The target is natural killer cells antigen CD94 from Aquarana catesbeiana.

Target sequence: MDDWVLYRGKCYHFSDQSATWNNSQNFCESHNSSLAIIDNEKEMNFFNLLKSNYWIGLSRTQDDSGWVWTNGTLHSETIFNIVRQKLNRGEAEHVYQNDKGFKSDSGRYKKKWICSKRFSNHSP

Starting minibinder sequence: SESERFWRALRRSRRTLLEGLAMLRERLRELKRERREARRDGSRGGRRRARELRRKVPMLKEAIREMAAEDMALMRRKVREFRARQ

Modelled complex:
Amino acid sequence: MDDWVLYRGKCYHFSDQSATWNNSQNFCESHNSSLAIIDNEKEMNFFNLLKSNYWIGLSRTQDDSGWVWTNGTLHSETIFNIVRQKLNRGEAEHVYQNDKGFKSDSGRYKKKWICSKRFSNHSP
Amino acid sequence: SESERFWRALRRSRRTLLEGLAMLRERLRELKRERREARRDGSRGGRRRARELRRKVPMLKEAIREMAAEDMALMRRKVREFRARQ
Repeated sequence: MDDWVLYRGKCYHFSDQSATWNNSQNFCESHNSSLAIIDNEKEMNFFNLLKSNYWIGLSRTQDDSGWVWTNGTLHSETIFNIVRQKLNRGEAEHVYQNDKGFKSDSGRYKKKWICSKRFSNHSP
Repeated sequence: SESERFWRALRRSRRTLLEGLAMLRERLRELKRERREARRDGSRGGRRRARELRRKVPMLKEAIREMAAEDMALMRRKVREFRARQ
């Protein structure tokens, strides 16, 4: 995998393939990255220019939990709202993003994904 | 040698970033084509999409320009830092 985009100190990979949320995260981890964590407005606006549905690194596993990023931090809906889809009882909700915003879905469905990692001076 | 490893790693990093920029430039070409087709559609939906893309195309162009400049600046900084260690 050779096509990374540097933007504001992070590298991003936009997949050409589709996978479940878990397989997408495993792919990102195998490339020293994770599913994308969006923590600022400029990243959010940039990704909203892209048409395809992309898994990002945000999930909700229980009704009384908040939305949690893959690095363990909580998402504030003051930054962006998530349009929830009703899922089976006990099923985790995973967030995807497109040019319409952010929505939840079952992680078993296949979507493209975005990996992100910090750009390192020591990386090949 | 350390120098050979540095320059090899730098070339590989630059190649990867240039390939990412090429992908975004292709996406820009796709958006421009989509805007042209939406304008030809003539329907209310086509006109709405064309207006949306009129805004989005310049935004993507600016993002690509910013990324290309950031890529160049990063490569220059890496070389400066390596030379300072010599």

All structures and binding outcomes here are computational predictions, not measurements.

## Round 1: A9Q/K56Q/M67L

When A9Q/K56Q/M67L is introduced into the starting design, our first reference, predicted binding weakens. Neither design has a reliably modelled position on the target, so contacts cannot explain the loss.

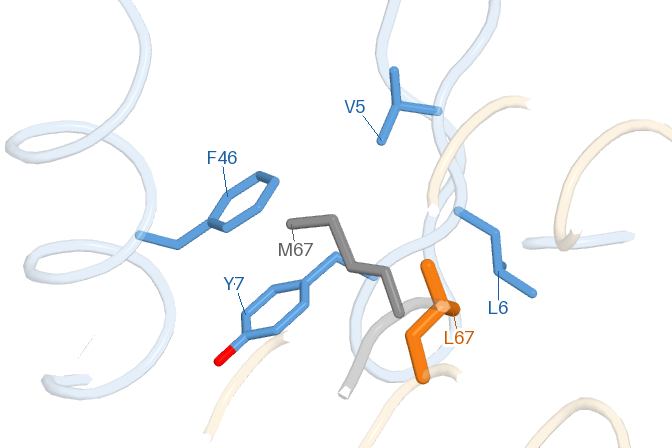
M67L near target V5, L6, Y7 and F46, with the old side chain gray, the new one orange and target residues blue. In every panel, a dashed line is a polar contact in that particular model; the text counts only contacts that most of the models share.

## Round 2: E34Q/E66Q/M67L

For predicted binding, E34Q/E66Q/M67L is harmful. Two acids become amides and a flexible methionine becomes a branched leucine, but the binder's placement remains too uncertain to assign a cause.

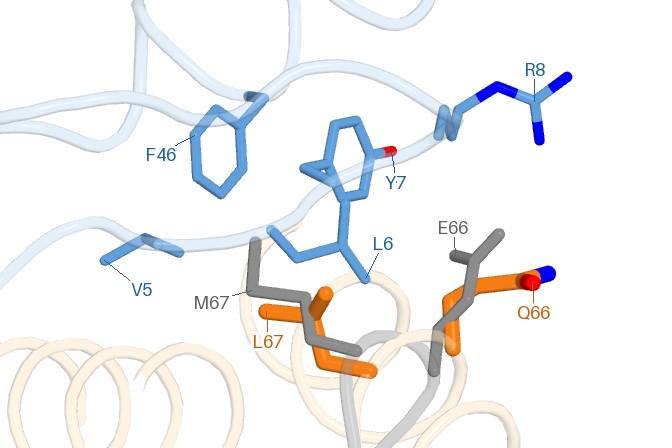
M67L and E66Q near target V5, L6, Y7, R8 and F46.

## Round 3: R77I/K78E

With R77I/K78E, the modelled complex seems more loosely bound. The binder's second helix loses positive charge, but again there is no dependable interface to interpret. The starting design remains the reference.

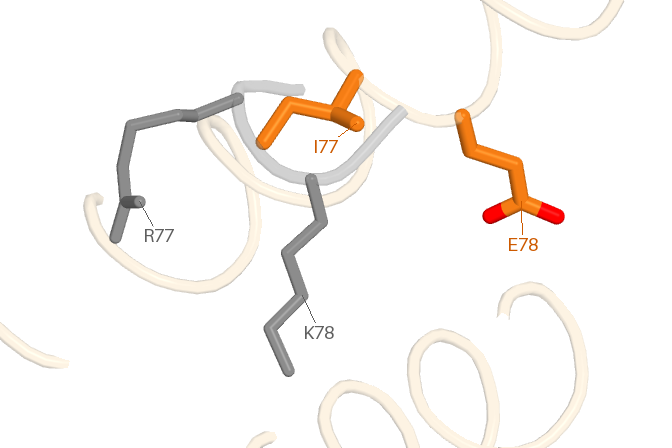
R77I/K78E, with the old binder laid onto the new pose and no target residue close enough to draw.

## Round 4: D71N

In terms of predicted binding, D71N is a large improvement over the reference. The binder now settles into a defined position, where N71 rests against target L6 and hydrogen-bonds to its backbone. Aspartate and asparagine are nearly the same size, but the amide is neutral and can donate a hydrogen bond. It probably suits this stretch of backbone better than a carboxylate, which is costly to withdraw from water. D71N is carried forward.

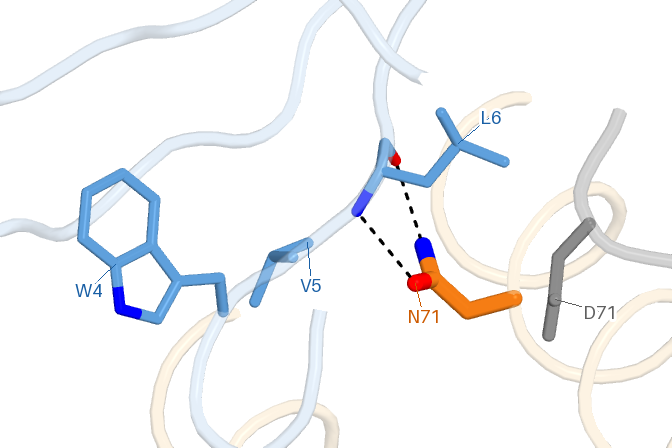
D71N beside target W4, V5 and L6.

## Round 5: A63R/E70K

Introducing A63R/E70K greatly weakens predicted binding, and the defined placement is lost. In the reference, binder A63 sits against target F46, while binder E70 contacts target L6 and Y7 and hydrogen-bonds to the backbone of R8. Arginine may be too bulky for the alanine's space, and lysine may be repelled by target R8. The two effects cannot be separated here.

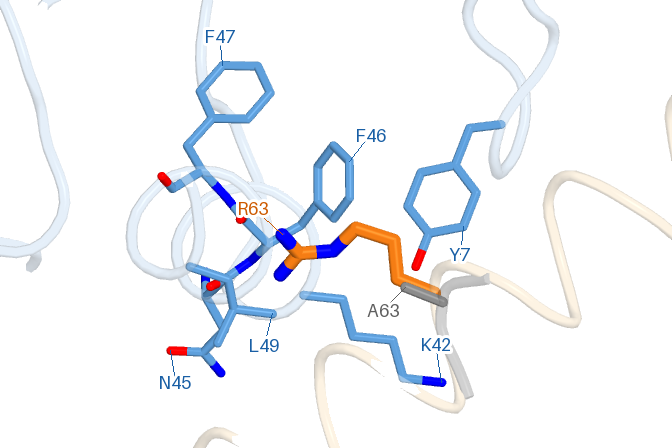
A63R near target Y7, N45, F46 and L49, with the variant laid onto the earlier design's pose.

## Round 6: L17F/M59L/K78E

L17F/M59L/K78E is predicted to harm binding. Binder residue 17 only grazes target V5 in either form. Binder M59 lies against target N45 and L49, whereas leucine scarcely reaches L49. New contacts form, including binder E78 and L10 with target M1, but apparently do not compensate. The reference stands.

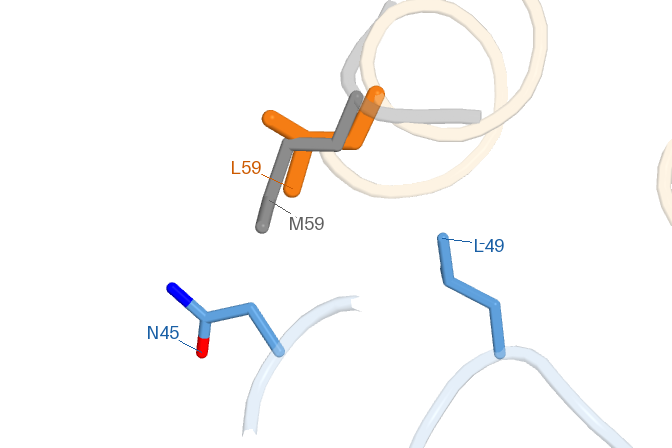
M59L beside target N45 and L49.

## Round 7: M23E

With M23E, the predicted complex appears less tightly bound. Binder M23 only brushes target Y54, so little packing is at stake. The glutamate, however, lies close to target D16, making repulsion between the acids a likely cause. M23 is retained.

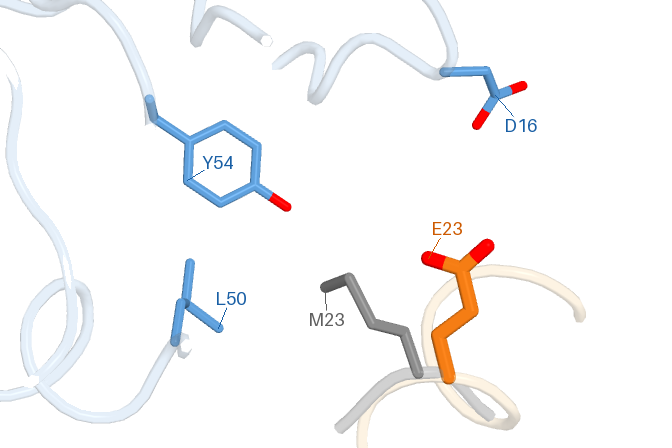
M23E near target D16, L50 and Y54.

## Round 8: S13R/E70Q

In computed binding, S13R/E70Q improves on the reference. Binder S13 hydrogen-bonds to the backbone of target D2, whereas R13 only skims target M1 through W4. Binder Q70 keeps the bond to the backbone of target R8 but gives up packing against L6 and Y7.

These local changes do not explain the gain. It may arise elsewhere, as binder T16 now bonds to the backbone of target D3 and binder M23 meets target F14. Both substitutions are carried forward.

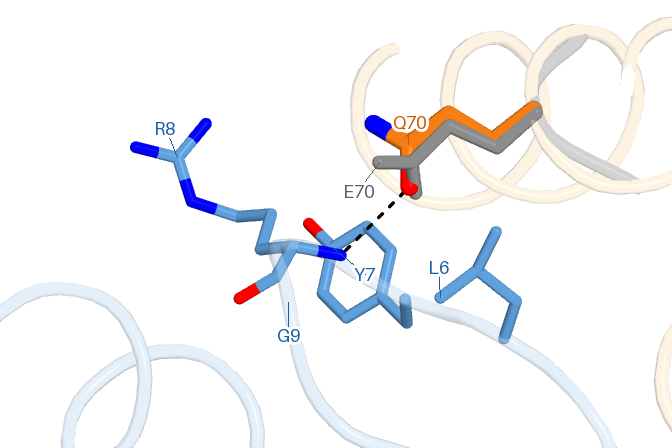
E70Q beside target L6, Y7, R8 and G9.

## Round 9: T16V/L18R/G20V

When T16V/L18R/G20V enters the reference, predicted binding improves. Binder V16 still touches target D3 but loses threonine's backbone hydrogen bond and its contact with target W4. Binder residue 18 makes no lasting contact in either form. Where glycine offered no side chain, binder V20 now rests on target V5 and F14. Covering this hydrophobic patch is a plausible source of the gain, although G20V is not tested alone. All three substitutions are kept.

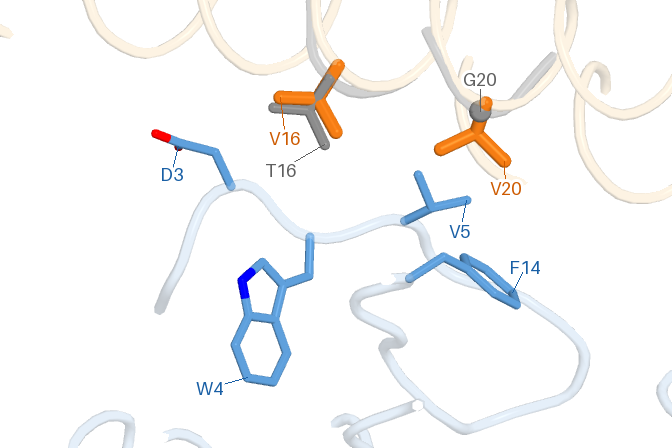
T16V and G20V beside target D3, W4, V5 and F14.

## Round 10: R13S/V16T

For predicted binding, R13S/V16T is essentially inconsequential. In the current reference, binder R13 hydrogen-bonds to the backbone of target D2 and leans on D3. Serine keeps only the bond, while binder T16 touches target W4 as well as D3. The exchanges may be minor or may cancel, and the reference is unchanged.

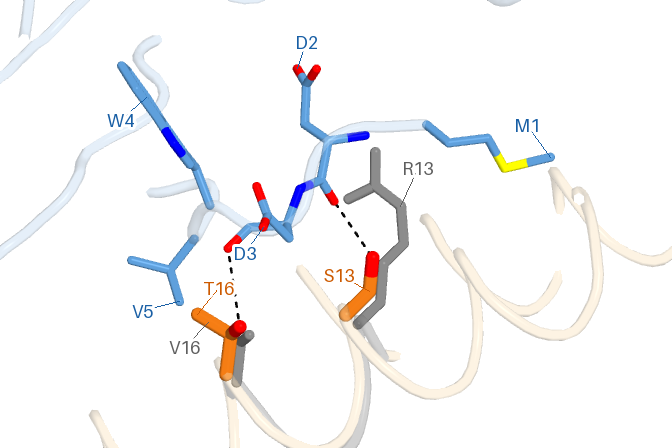
R13S/V16T beside target M1 through V5.

## Round 11: L60M/Q70Y

With L60M/Q70Y, the modelled complex seems more loosely bound. Binder residue 60 contacts target L49 either way. Binder Y70 trades the hydrogen bond to the backbone of target R8 for packing against target L6, which binder L74 no longer contacts. The ring may thus cost a polar anchor while merely displacing a neighbor. Neither substitution is kept.

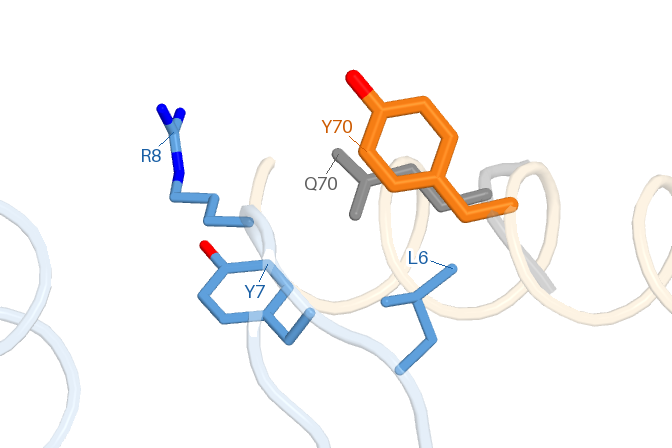
Q70Y beside target L6, Y7 and R8.

## Round 12: M59L

In terms of predicted binding, M59L is neither a clear gain nor a clear loss. Leucine again gives up target N45 and only grazes L49, so methionine's contacts appear dispensable. This hints that the other substitutions contributed to the loss in round 6, although the reference has since changed. M59 stays.

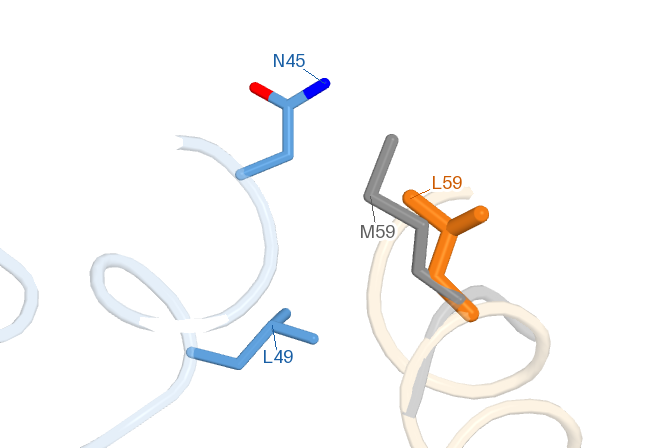
M59L near target N45 and L49.

## Round 13: V20I/L74F/R77K

Introducing V20I/L74F/R77K weakens predicted binding. Binder I20 preserves the contacts with target V5 and F14, and binder residue 77 is peripheral in both forms. The clearest change is that binder L74 spans target L6 and F119, whereas F74 meets only F119. The rigid ring may fit less well between them. The reference stands.

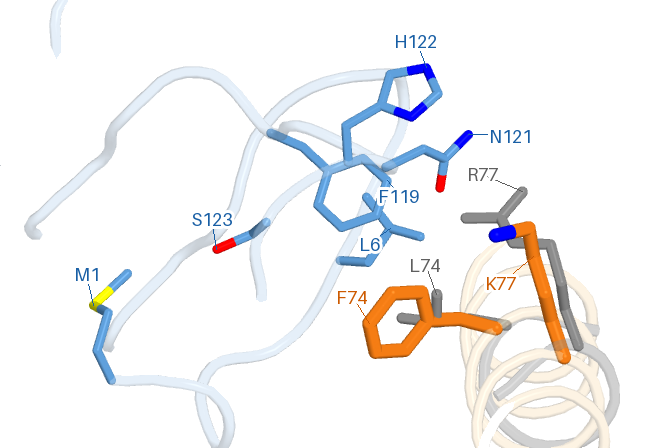
L74F and R77K near target L6, F119 and N121.

## Round 14: R13L/V20I/Q70K

R13L/V20I/Q70K is predicted to be very harmful to binding. Binder L13 and K70 lose the hydrogen bonds to the backbones of target D2 and R8, respectively, and binder I20 loses target V5. Binder E66 also parts from target Y7, and binder K56 from target L49. A new salt bridge from binder E30 to target K51 does not rescue the design. Such scattered changes suggest that the binder shifts, perhaps partly because K70 brings positive charge toward target R8.

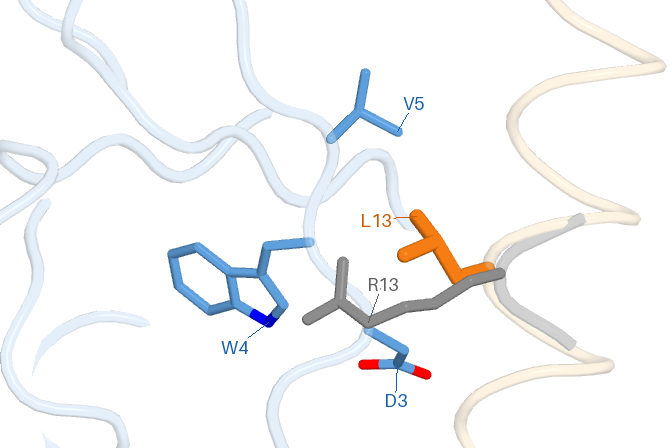
R13L near target D3, W4 and V5, with the old binder laid onto the new pose.

## Round 15: L60F/R77Q

With L60F/R77Q, the computed complex looks more loosely bound. Binder F60 reaches target F46 as well as L49, while binder Q77 stays at the fringe near target N121. Target L49 gains binder L31 as a partner and loses binder M59. The contacts offer no clear explanation, though the larger ring may disturb an already snug fit. Both substitutions are discarded.

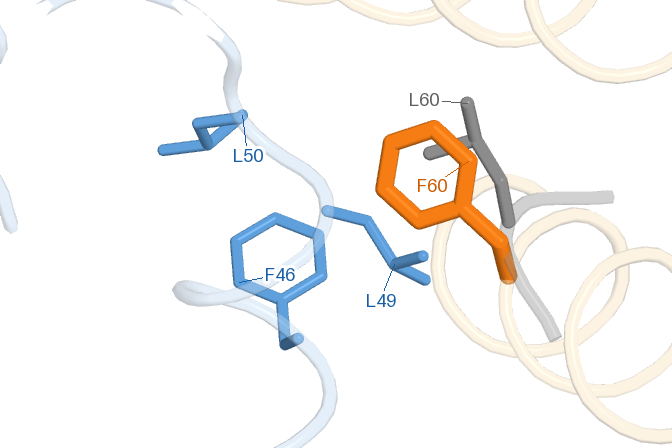
L60F beside target F46, L49 and L50.

## Round 16: R13F/N71Q

In predicted binding, R13F/N71Q is a large step backward from the reference. Binder F13 still touches target D3 but loses the hydrogen bond to D2. Binder Q71 keeps its bond to the backbone of target L6 yet no longer nestles against that residue. Glutamine's extra methylene may spoil the spacing, although either substitution could be responsible.

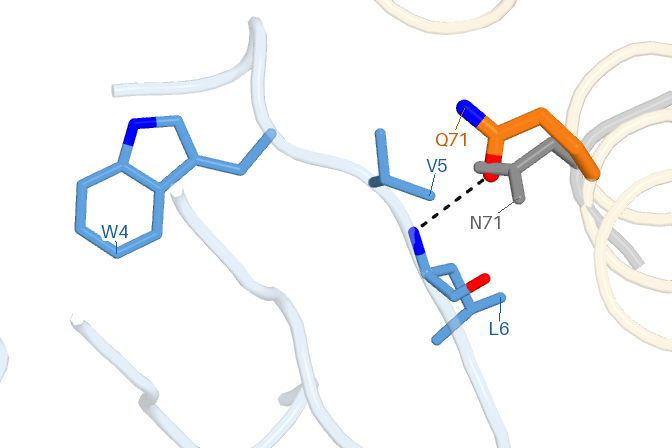
N71Q beside target W4, V5 and L6.

## Round 17: R27L/L60F

When R27L/L60F is introduced, predicted binding is greatly weakened. Binder R27 hydrogen-bonds to the backbone of target L49 and forms a salt bridge with target D99, despite the nearby positive charge of target K51. Leucine offers only packing against target L50 and K51. Binder F60 behaves as in round 15, where the loss is smaller, suggesting that removing arginine's polar contacts adds to the damage. The reference stands.

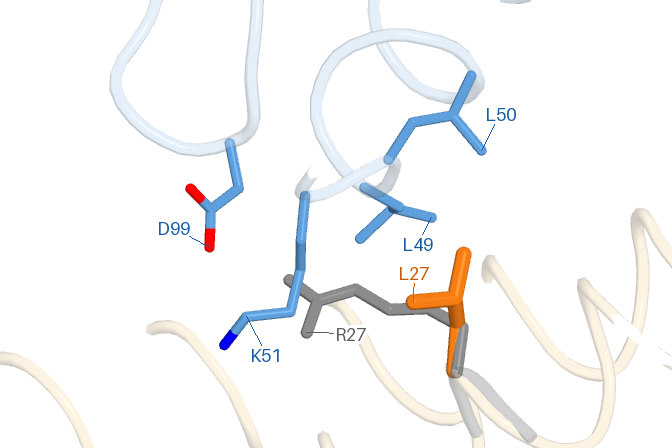
R27L beside target L49, L50, K51 and D99.

## What the target wants

The best design is the reference from round 9, which carries S13R/T16V/L18R/G20V/E70Q/D71N and is predicted to bind far better than the start.

Final sequence: SESERFWRALRRRRRVLREVLAMLRERLRELKRERREARRDGSRGGRRRARELRRKVPMLKEAIREMAAQNMALMRRKVREFRARQ

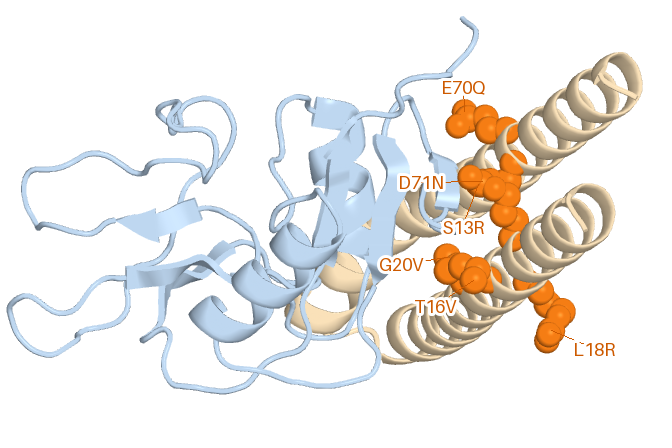
The final complex, with the target pale blue, the binder pale orange and side chains that differ from the start as orange spheres.

The predictions favor a binder whose polar side chains grip the target's backbone. The strongest evidence is for asparagine at binder position 71, facing target L6. Combined substitutions also support Q70 facing target R8, arginine or serine at 13 facing target D2, and R27 linking target L49 and D99. Binder R12 and E66 add salt bridges to target D3 and R8, respectively.

Around these anchors, the predictions favor modestly sized hydrophobic side chains: V20 against target V5 and F14, L24 and A63 against target F46, M67 against target V5, Y7 and F46, L60 against target L49, and L74 against target L6 and F119. Binder position 59 accepts methionine or leucine.

They disfavor aspartate at binder position 71 and glutamate at 23. Less certainly, since these appear only in combination, they disfavor hydrophobic residues at 13 or 27, lysine or tyrosine at 70, glutamine at 71, arginine at 63, and phenylalanine at 60 or 74.